# Substitutions in a minibinder against a Grx4-family glutaredoxin

The target is a monothiol glutaredoxin of the Grx4 family from a Marinimicrobia bacterium.

Target sequence: MVFIKGTKEMPMCGFSATVVNILNMYNLDYEFTNVLEDPNIRLKLSEFSNWPTIPQLFHNGELIGGCDITVELHNSGELKKIFEQ

Starting minibinder sequence: SPEERALNRTLADPAFRAKFPPELLAYAEKDARQLAAARDPRERRRLLRLYRSMIQQMRDDPEGFIANAQ

Here is the predicted structure of the unmutated complex.
């Protein structure tokens, strides 16, 4: 699951677009939530995750990170290992 | 760990804190507390990565971080 601004086809911010582009390289059938659809989604998400910004990438119910962490883990090869678990 | 202590020093710096509203500082403070309480090495690595990323974003682009948190 990834929480983004916009959709997988039309991300509405550069950070969300970067994460979507990375995820598409992995041939994943991942779910997304567009937080712009309802401001309450973002508020409840950030309270749950303790993370104040969008995007937010989750794997198996755990917050992996936002854009910067997703890029870091992708570039190190660690993101591939996480998705294989 | 030395990195955890360095991140804590940045968060405690009055000049750093003055740049942010209290609700954003609360996110960073909770990250610090969660990391300090964690015992499992895998969980500590994940929490340290999150805490490091937040502090770095706050430090490197305070205005951008505030805007993105809105």
């Amino acid at each position: 699951m990834v929480f983004i601004k916009g959709t997988k086809e039309m991300p509405m911010c550069g950070f969300s677009a970067t994460v979507v582009n990375i995820l598409n390289m992995y041939n994943l059938d991942y779910e997304f939530t567009n937080v712009l659809e309802d401001p309450n989604i973002r508020l409840k998400l950030s309270e749950f995750s303790n993370w104040p910004t969008i995007p937010q990438l989750f794997h198996n119910g755990e917050l992996i990170g936002g854009c910067d962490i997703t890029v870091e883990l992708h570039n190190s090869g660690e993101l591939k290992k996480i998705f294989e678990q | 760990s030395p990195e955890e202590r360095a991140l804590n020093r940045t968060l405690a710096d009055p000049a750093f804190r003055a740049k942010f509203p209290p609700e954003l500082l609360a996110y960073a403070e909770k990250d610090a507390r969660q990391l300090a309480a964690a015992r499992d090495p895998r969980e500590r690595r994940r929490l340290l990565r999150l805490y490091r990323s937040m502090i770095q974003q706050m430090r490197d682009d305070p205005e951008g971080f505030i805007a993105n948190a809105q």

All structures and binding effects described here are computed predictions, not measurements.

## Step 1: R49->Y

Binder R49, in helix 4, lies against target I69 and L73 and forms a salt bridge with target E78. Predicted binding after R49->Y is much weaker, so the starting design stays. Tyrosine keeps both hydrophobic contacts but has no charge to pair with the glutamate, which probably explains the loss.

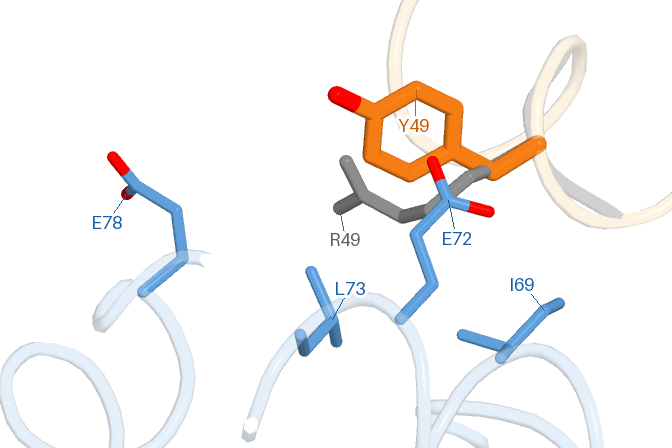
R49->Y, with the old side chain in gray, the new one in orange, and target I69, E72, L73 and E78 in blue. The close-ups each come from a single predicted structure, whose polar contacts are dashed; a bond that most other predictions lack is treated as absent in the text.

## Step 2: L24->S, K30->L, M54->W and F65->Y

These binder residues all meet one target loop: L24 touches its P52, K30 its N50, M54 its W51, and F65 its P52 and T53. After the substitutions, computed affinity is far lower. The variant cannot be placed reliably on the target, and no single substitution can be blamed.

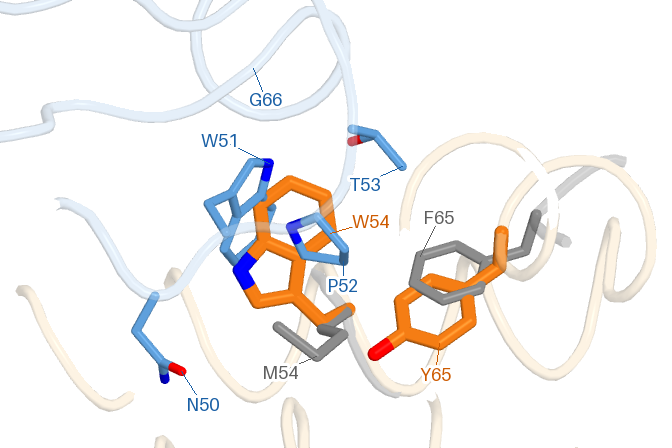
M54->W and F65->Y, laid onto the earlier pose near target N50, W51, P52 and T53.

## Step 3: Y27->L and A69->E

Binder Y27, in helix 3, covers target S46, N50, W51 and P52, while binder A69, in helix 5, touches that same proline. Together the substitutions decrease predicted affinity. Leucine reaches only target N50 and P52 and lacks the tyrosine's backbone hydrogen bond to N50. Binder E69 pairs with target K5, but the salt bridge to target E78 disappears. The losses seem to outweigh the new charge pair.

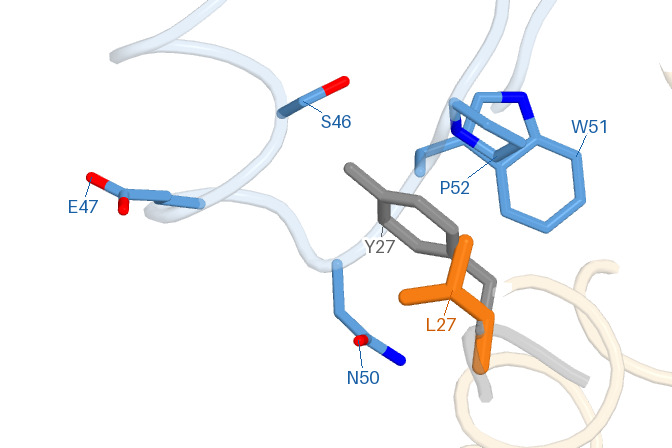
Y27->L beside target S46, N50, W51 and P52.

## Step 4: N68->Q

Binder N68, in helix 5, rests on target F15 and T53 and makes a backbone hydrogen bond to target R42. With N68->Q, the modelled hold on the target tightens, and this becomes the best design so far. The longer amide keeps the same partners, and binder A69 slips away from target P52, so the contacts do not explain the gain.

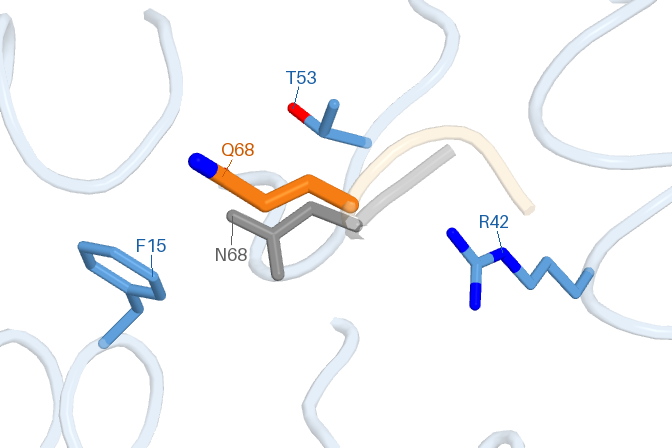
N68->Q beside target F15, R42 and T53.

## Step 5: K30->R

Binder K30, in helix 3, lies against target N50. After K30->R, expected affinity roughly matches that of the best design so far, and lysine stays. Arginine adds a hydrogen bond to the asparagine, perhaps worth little because water can satisfy both groups.

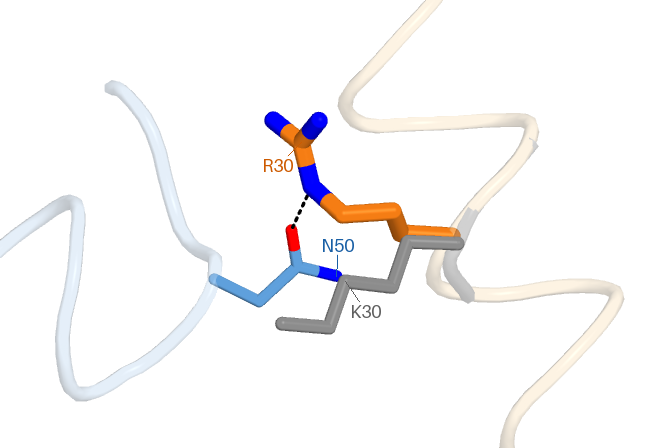
K30->R beside target N50.

## Step 6: Y27->F and F65->K

Binder Y27 covers target S46 and N50 through P52, and binder F65 meets target P52 and T53. Predicted binding after these substitutions is much weaker. Phenylalanine misses target S46, lysine finds no lasting partner, and a salt bridge to target E72 appears as the one to E78 goes. Removing a nonpolar ring from the target's proline is a plausible cause, though neither substitution is tested alone.

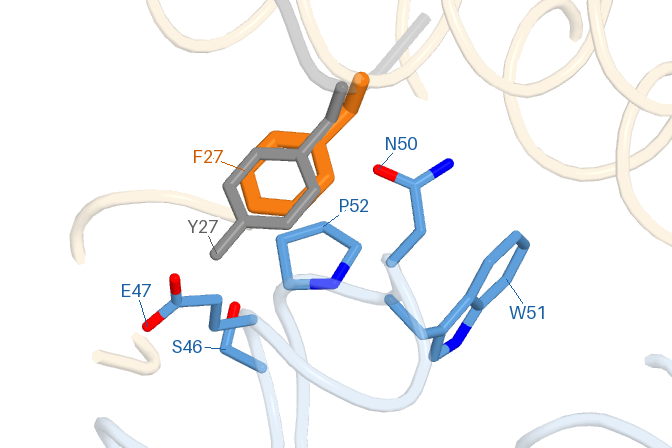
Y27->F beside target S46, N50, W51 and P52.

## Step 7: S53->V

In the best design so far, S53 of helix 4 touches target I69. After S53->V, computed affinity is lower. Valine also reaches target W51, and new polar contacts form with target D68 and E72. However, binder L24 leaves target P52 and binder F65 leaves target T53, suggesting that the branched side chain disturbs the fit around the loop.

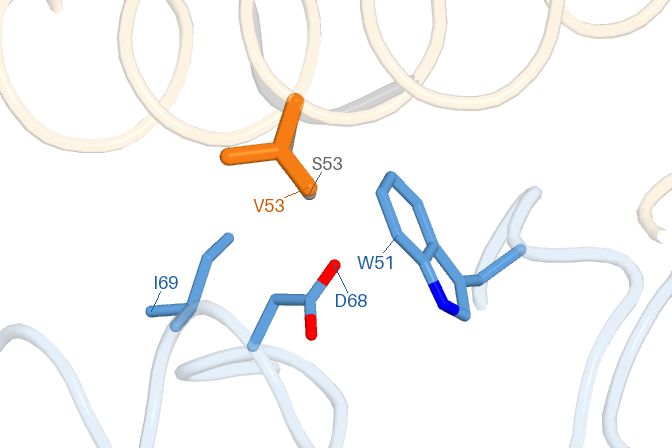
S53->V beside target W51, D68 and I69.

## Step 8: Y27->M, R49->E, S53->R and Q68->I

Binder Y27 covers the target's W51 loop, R49 pairs with target E78, S53 touches target I69, and Q68 meets target F15 and T53. The combined change sharply decreases predicted affinity, and no dependable bound structure emerges. Reversing the charge opposite target E78 may contribute.

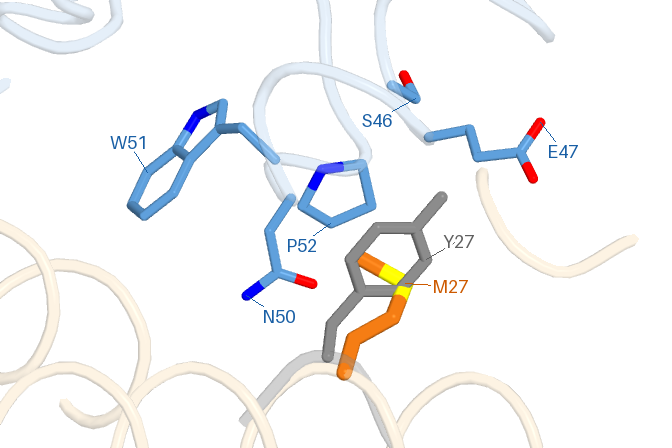
Y27->M, laid onto the earlier pose near target S46, N50, W51 and P52.

## Step 9: R46->A and A69->V

Binder R46, in helix 4, lies along target E62 and hydrogen-bonds to the backbone of target L63. Binder A69 only grazes target R42, P52 and T53. With these substitutions, the modelled hold loosens greatly. The binder's placement is uncertain, but an alanine side chain cannot supply arginine's hydrogen bond, which may be part of the cost.

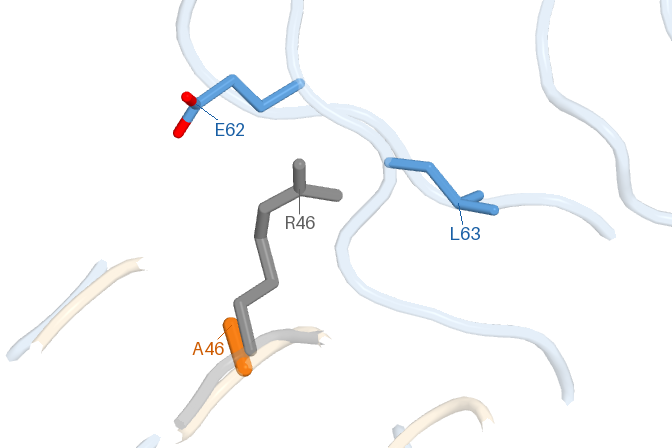
R46->A, laid onto the earlier pose near target E62 and L63.

## Step 10: S53->E and F65->Y

Binder S53 touches target I69, and binder F65 sits on target P52 and T53. After both substitutions, a large loss in affinity is expected. The glutamate comes close to acidic target D68 and E72, the tyrosine only brushes the loop, and the salt bridge to target E78 is lost. Charge repulsion and poorer packing may both matter.

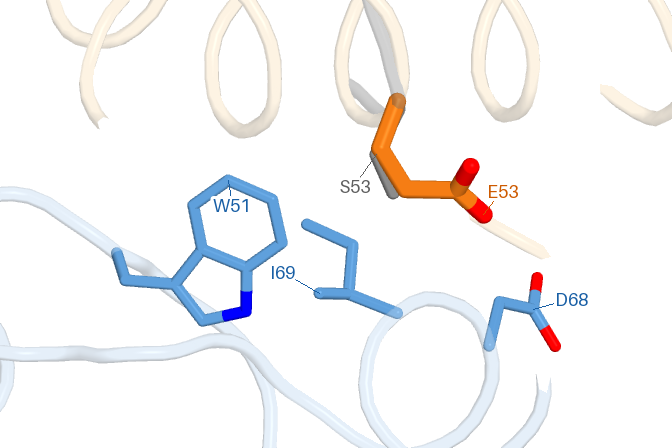
S53->E beside target W51, D68 and I69.

## Step 11: E23->Y, K30->R, D31->M and F65->W

In binder helix 3, E23 has no lasting partner, K30 touches target N50, and D31 hydrogen-bonds to it. Binder F65 meets target P52 and T53. Predicted binding after the substitutions is stronger, and all four are carried forward.

Binder W65 now spans target W51, P52 and T53. Binder R30 and Q34 hydrogen-bond to target N50 and binder M31 rests against it, although Y27 loses its backbone bond there. Binder Y23 makes no steady contact. The broader ring of tryptophan is an attractive explanation, but its contribution is not isolated.

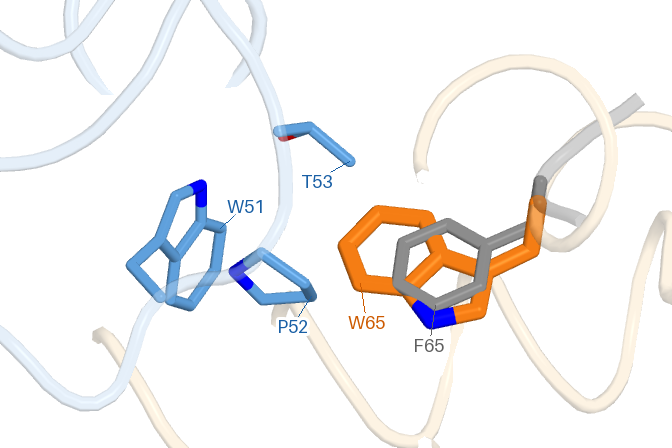
F65->W beside target W51, P52 and T53.

## Step 12: R30->K and A67->R

Binder R30 hydrogen-bonds to target N50, whereas A67, in binder helix 5, has no stable contact with the target. After these substitutions, computed affinity is higher, and both join the best design so far.

Lysine touches target N50 without the hydrogen bond, and binder R67 finds no steady partner. Binder Y27 regains its backbone bond to target N50 as binder M31 and Q34 leave that residue, and binder Q57 hydrogen-bonds to target D68. The benefit may be indirect and cannot be assigned to either substitution.

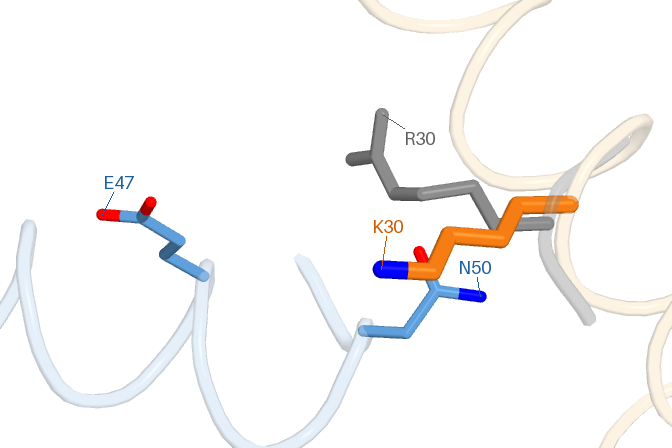
R30->K beside target E47 and N50.

## Step 13: R46->K, L50->Y, Q57->N and A69->W

Binder R46 bonds to the backbone of target L63, L50 nestles among target W51, L63 and I69, Q57 bonds to target D68, and A69 skims the surface. Replacing all four greatly decreases predicted affinity and leaves no reliable bound arrangement. The large rings may crowd the interface, while the shorter polar side chains may miss their partners.

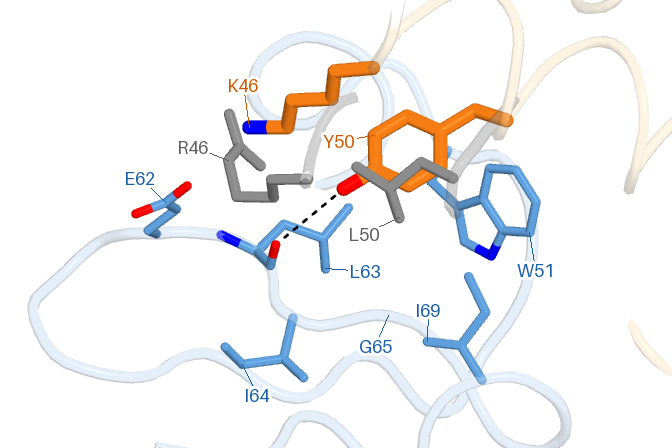
L50->Y and R46->K with target W51, E62, L63 and I69.

## Step 14: Q68->D

Binder Q68 touches target F15 and T53 and makes a backbone hydrogen bond to target R42. With Q68->D, the modelled hold is essentially unchanged, and glutamine stays. Aspartate keeps only the backbone bond, and binder Q57 loses its hydrogen bond to target D68. Packing by binder position 68 therefore seems dispensable in this design.

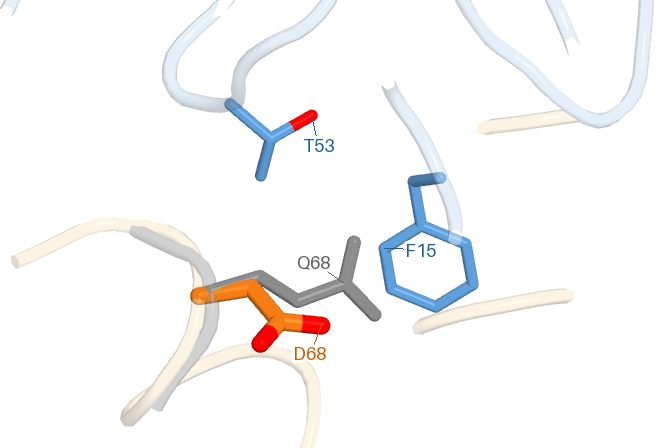
Q68->D beside target F15 and T53.

## Step 15: M31->K, R49->P, R52->L and A69->V

Binder M31 now rests on target W51, and R49 pairs with target E78. Binder R52 grazes target E72, and A69 is similarly marginal. After the substitutions, expected affinity falls far below that of the best design so far, with no trustworthy placement. Proline removes the charge at position 49 and may also distort helix 4, making it one likely contributor.

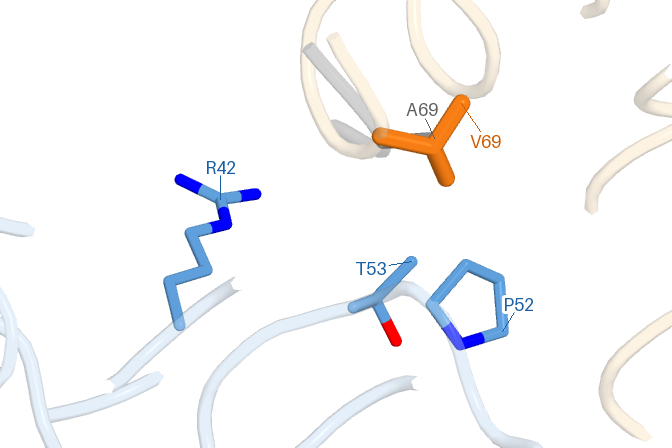
A69->V with target R42, P52 and T53.

## Step 16: K30->Y, R49->F, M54->Y and W65->D

Binder K30, M54 and W65 together contact the target loop from N50 to T53, while binder R49 meets target I69, L73 and E78. Predicted binding after these substitutions is much weaker. The new contacts cannot be established, but giving up both a salt bridge and a broad aromatic surface is probably costly.

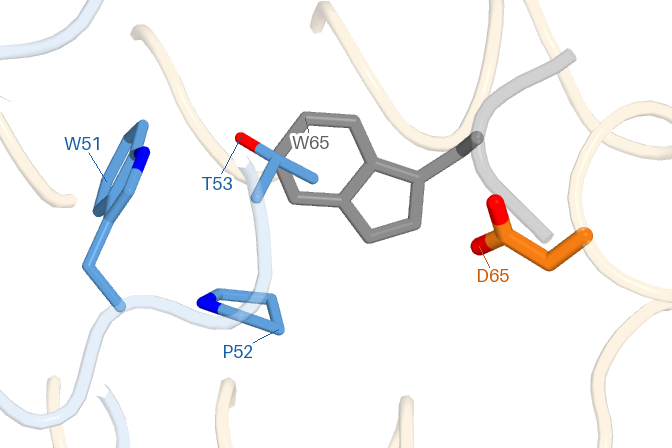
W65->D, laid onto the earlier pose near target W51, P52 and T53.

## Step 17: S53->V

Binder S53 still touches target I69, now in a design carrying W65. The change to valine again decreases predicted affinity. Contact with target W51 and a salt bridge from binder R49 to target E72 appear, while binder Q57 stops packing against target D68. The lost contacts differ from those in step 7, so the shared cause may be valine's branched shape, which often suits a helix poorly.

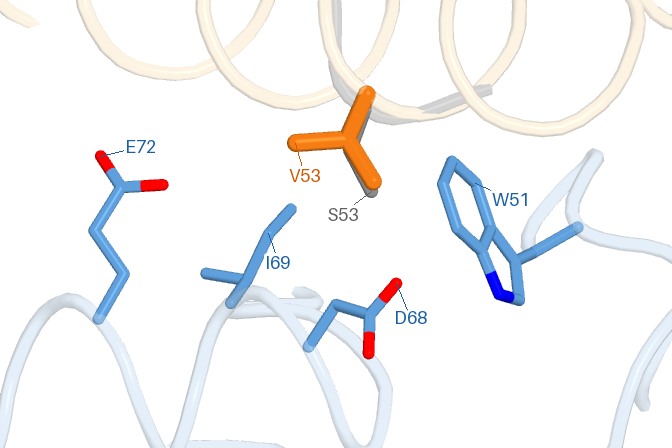
S53->V beside target W51, D68, I69 and E72.

## Step 18: R46->Y, L50->N, Q68->D and Q70->L

Binder R46 meets target E62 and L63, L50 sits among target W51, L63 and I69, and binder Q68 and Q70 make backbone hydrogen bonds to target R42. With the substitutions, the modelled hold loosens greatly, and the binding mode is unresolved. Since Q68->D alone has little effect, suspicion falls on the others, including the polar asparagine facing a hydrophobic patch.

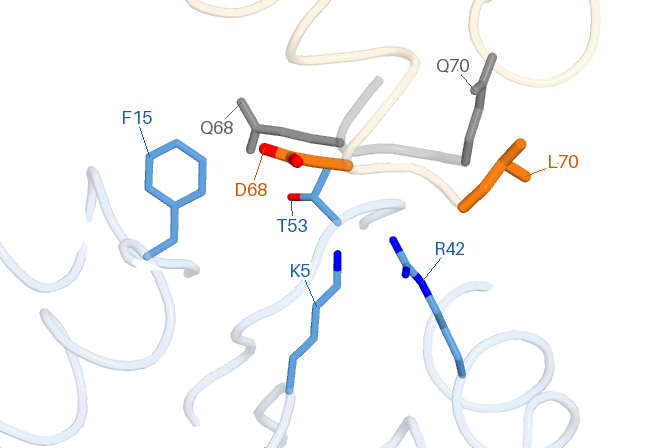
Q68->D and Q70->L with target K5, F15, R42 and T53.

## The final design and what the target favors

The best design overall comes from step 12 and is predicted to bind far better than the start. It carries E23->Y, D31->M, F65->W, A67->R and N68->Q, with position 30 returned to lysine.

Final sequence: SPEERALNRTLADPAFRAKFPPYLLAYAEKMARQLAAARDPRERRRLLRLYRSMIQQMRDDPEGWIRQAQ

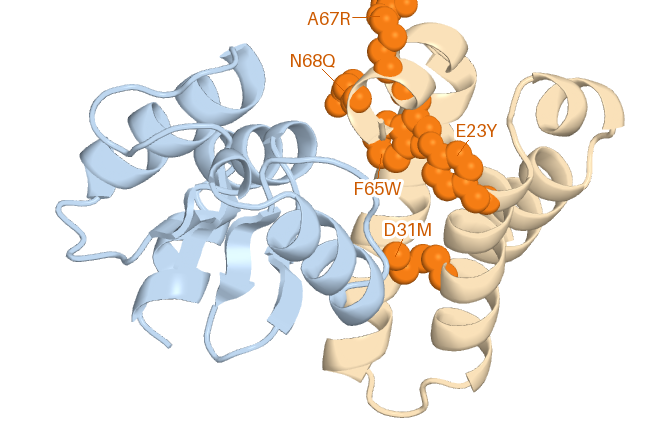
The final complex, with the target in pale blue, the binder in pale orange, and side chains that differ from the start as orange spheres.

The predictions favor a binder that encloses the target loop from N50 to T53 in aromatic and nonpolar side chains. Binder Y27 and W65 provide broad rings, supported by L24, M31 and M54, while binder L50 occupies the patch formed by target W51, L63 and I69. Most of this evidence comes from combined substitutions, so the individual preferences are tentative.

Along binder helix 4, the predictions favor arginine at 49 to pair with target E78, a small serine at 53 and, less certainly, arginine at 46 to reach the backbone of target L63. Elsewhere in the binder, position 30 accepts lysine or arginine, and position 68 favors glutamine over asparagine, with aspartate about equal to glutamine.

The models disfavor removing the positive charge at binder position 49 or placing valine at 53. They also disfavor combinations that put an acid near target D68 and E72, strip the rings from binder positions 27 or 65, or make position 50 polar or bulky, and an added contact alone is no assurance of stronger predicted binding.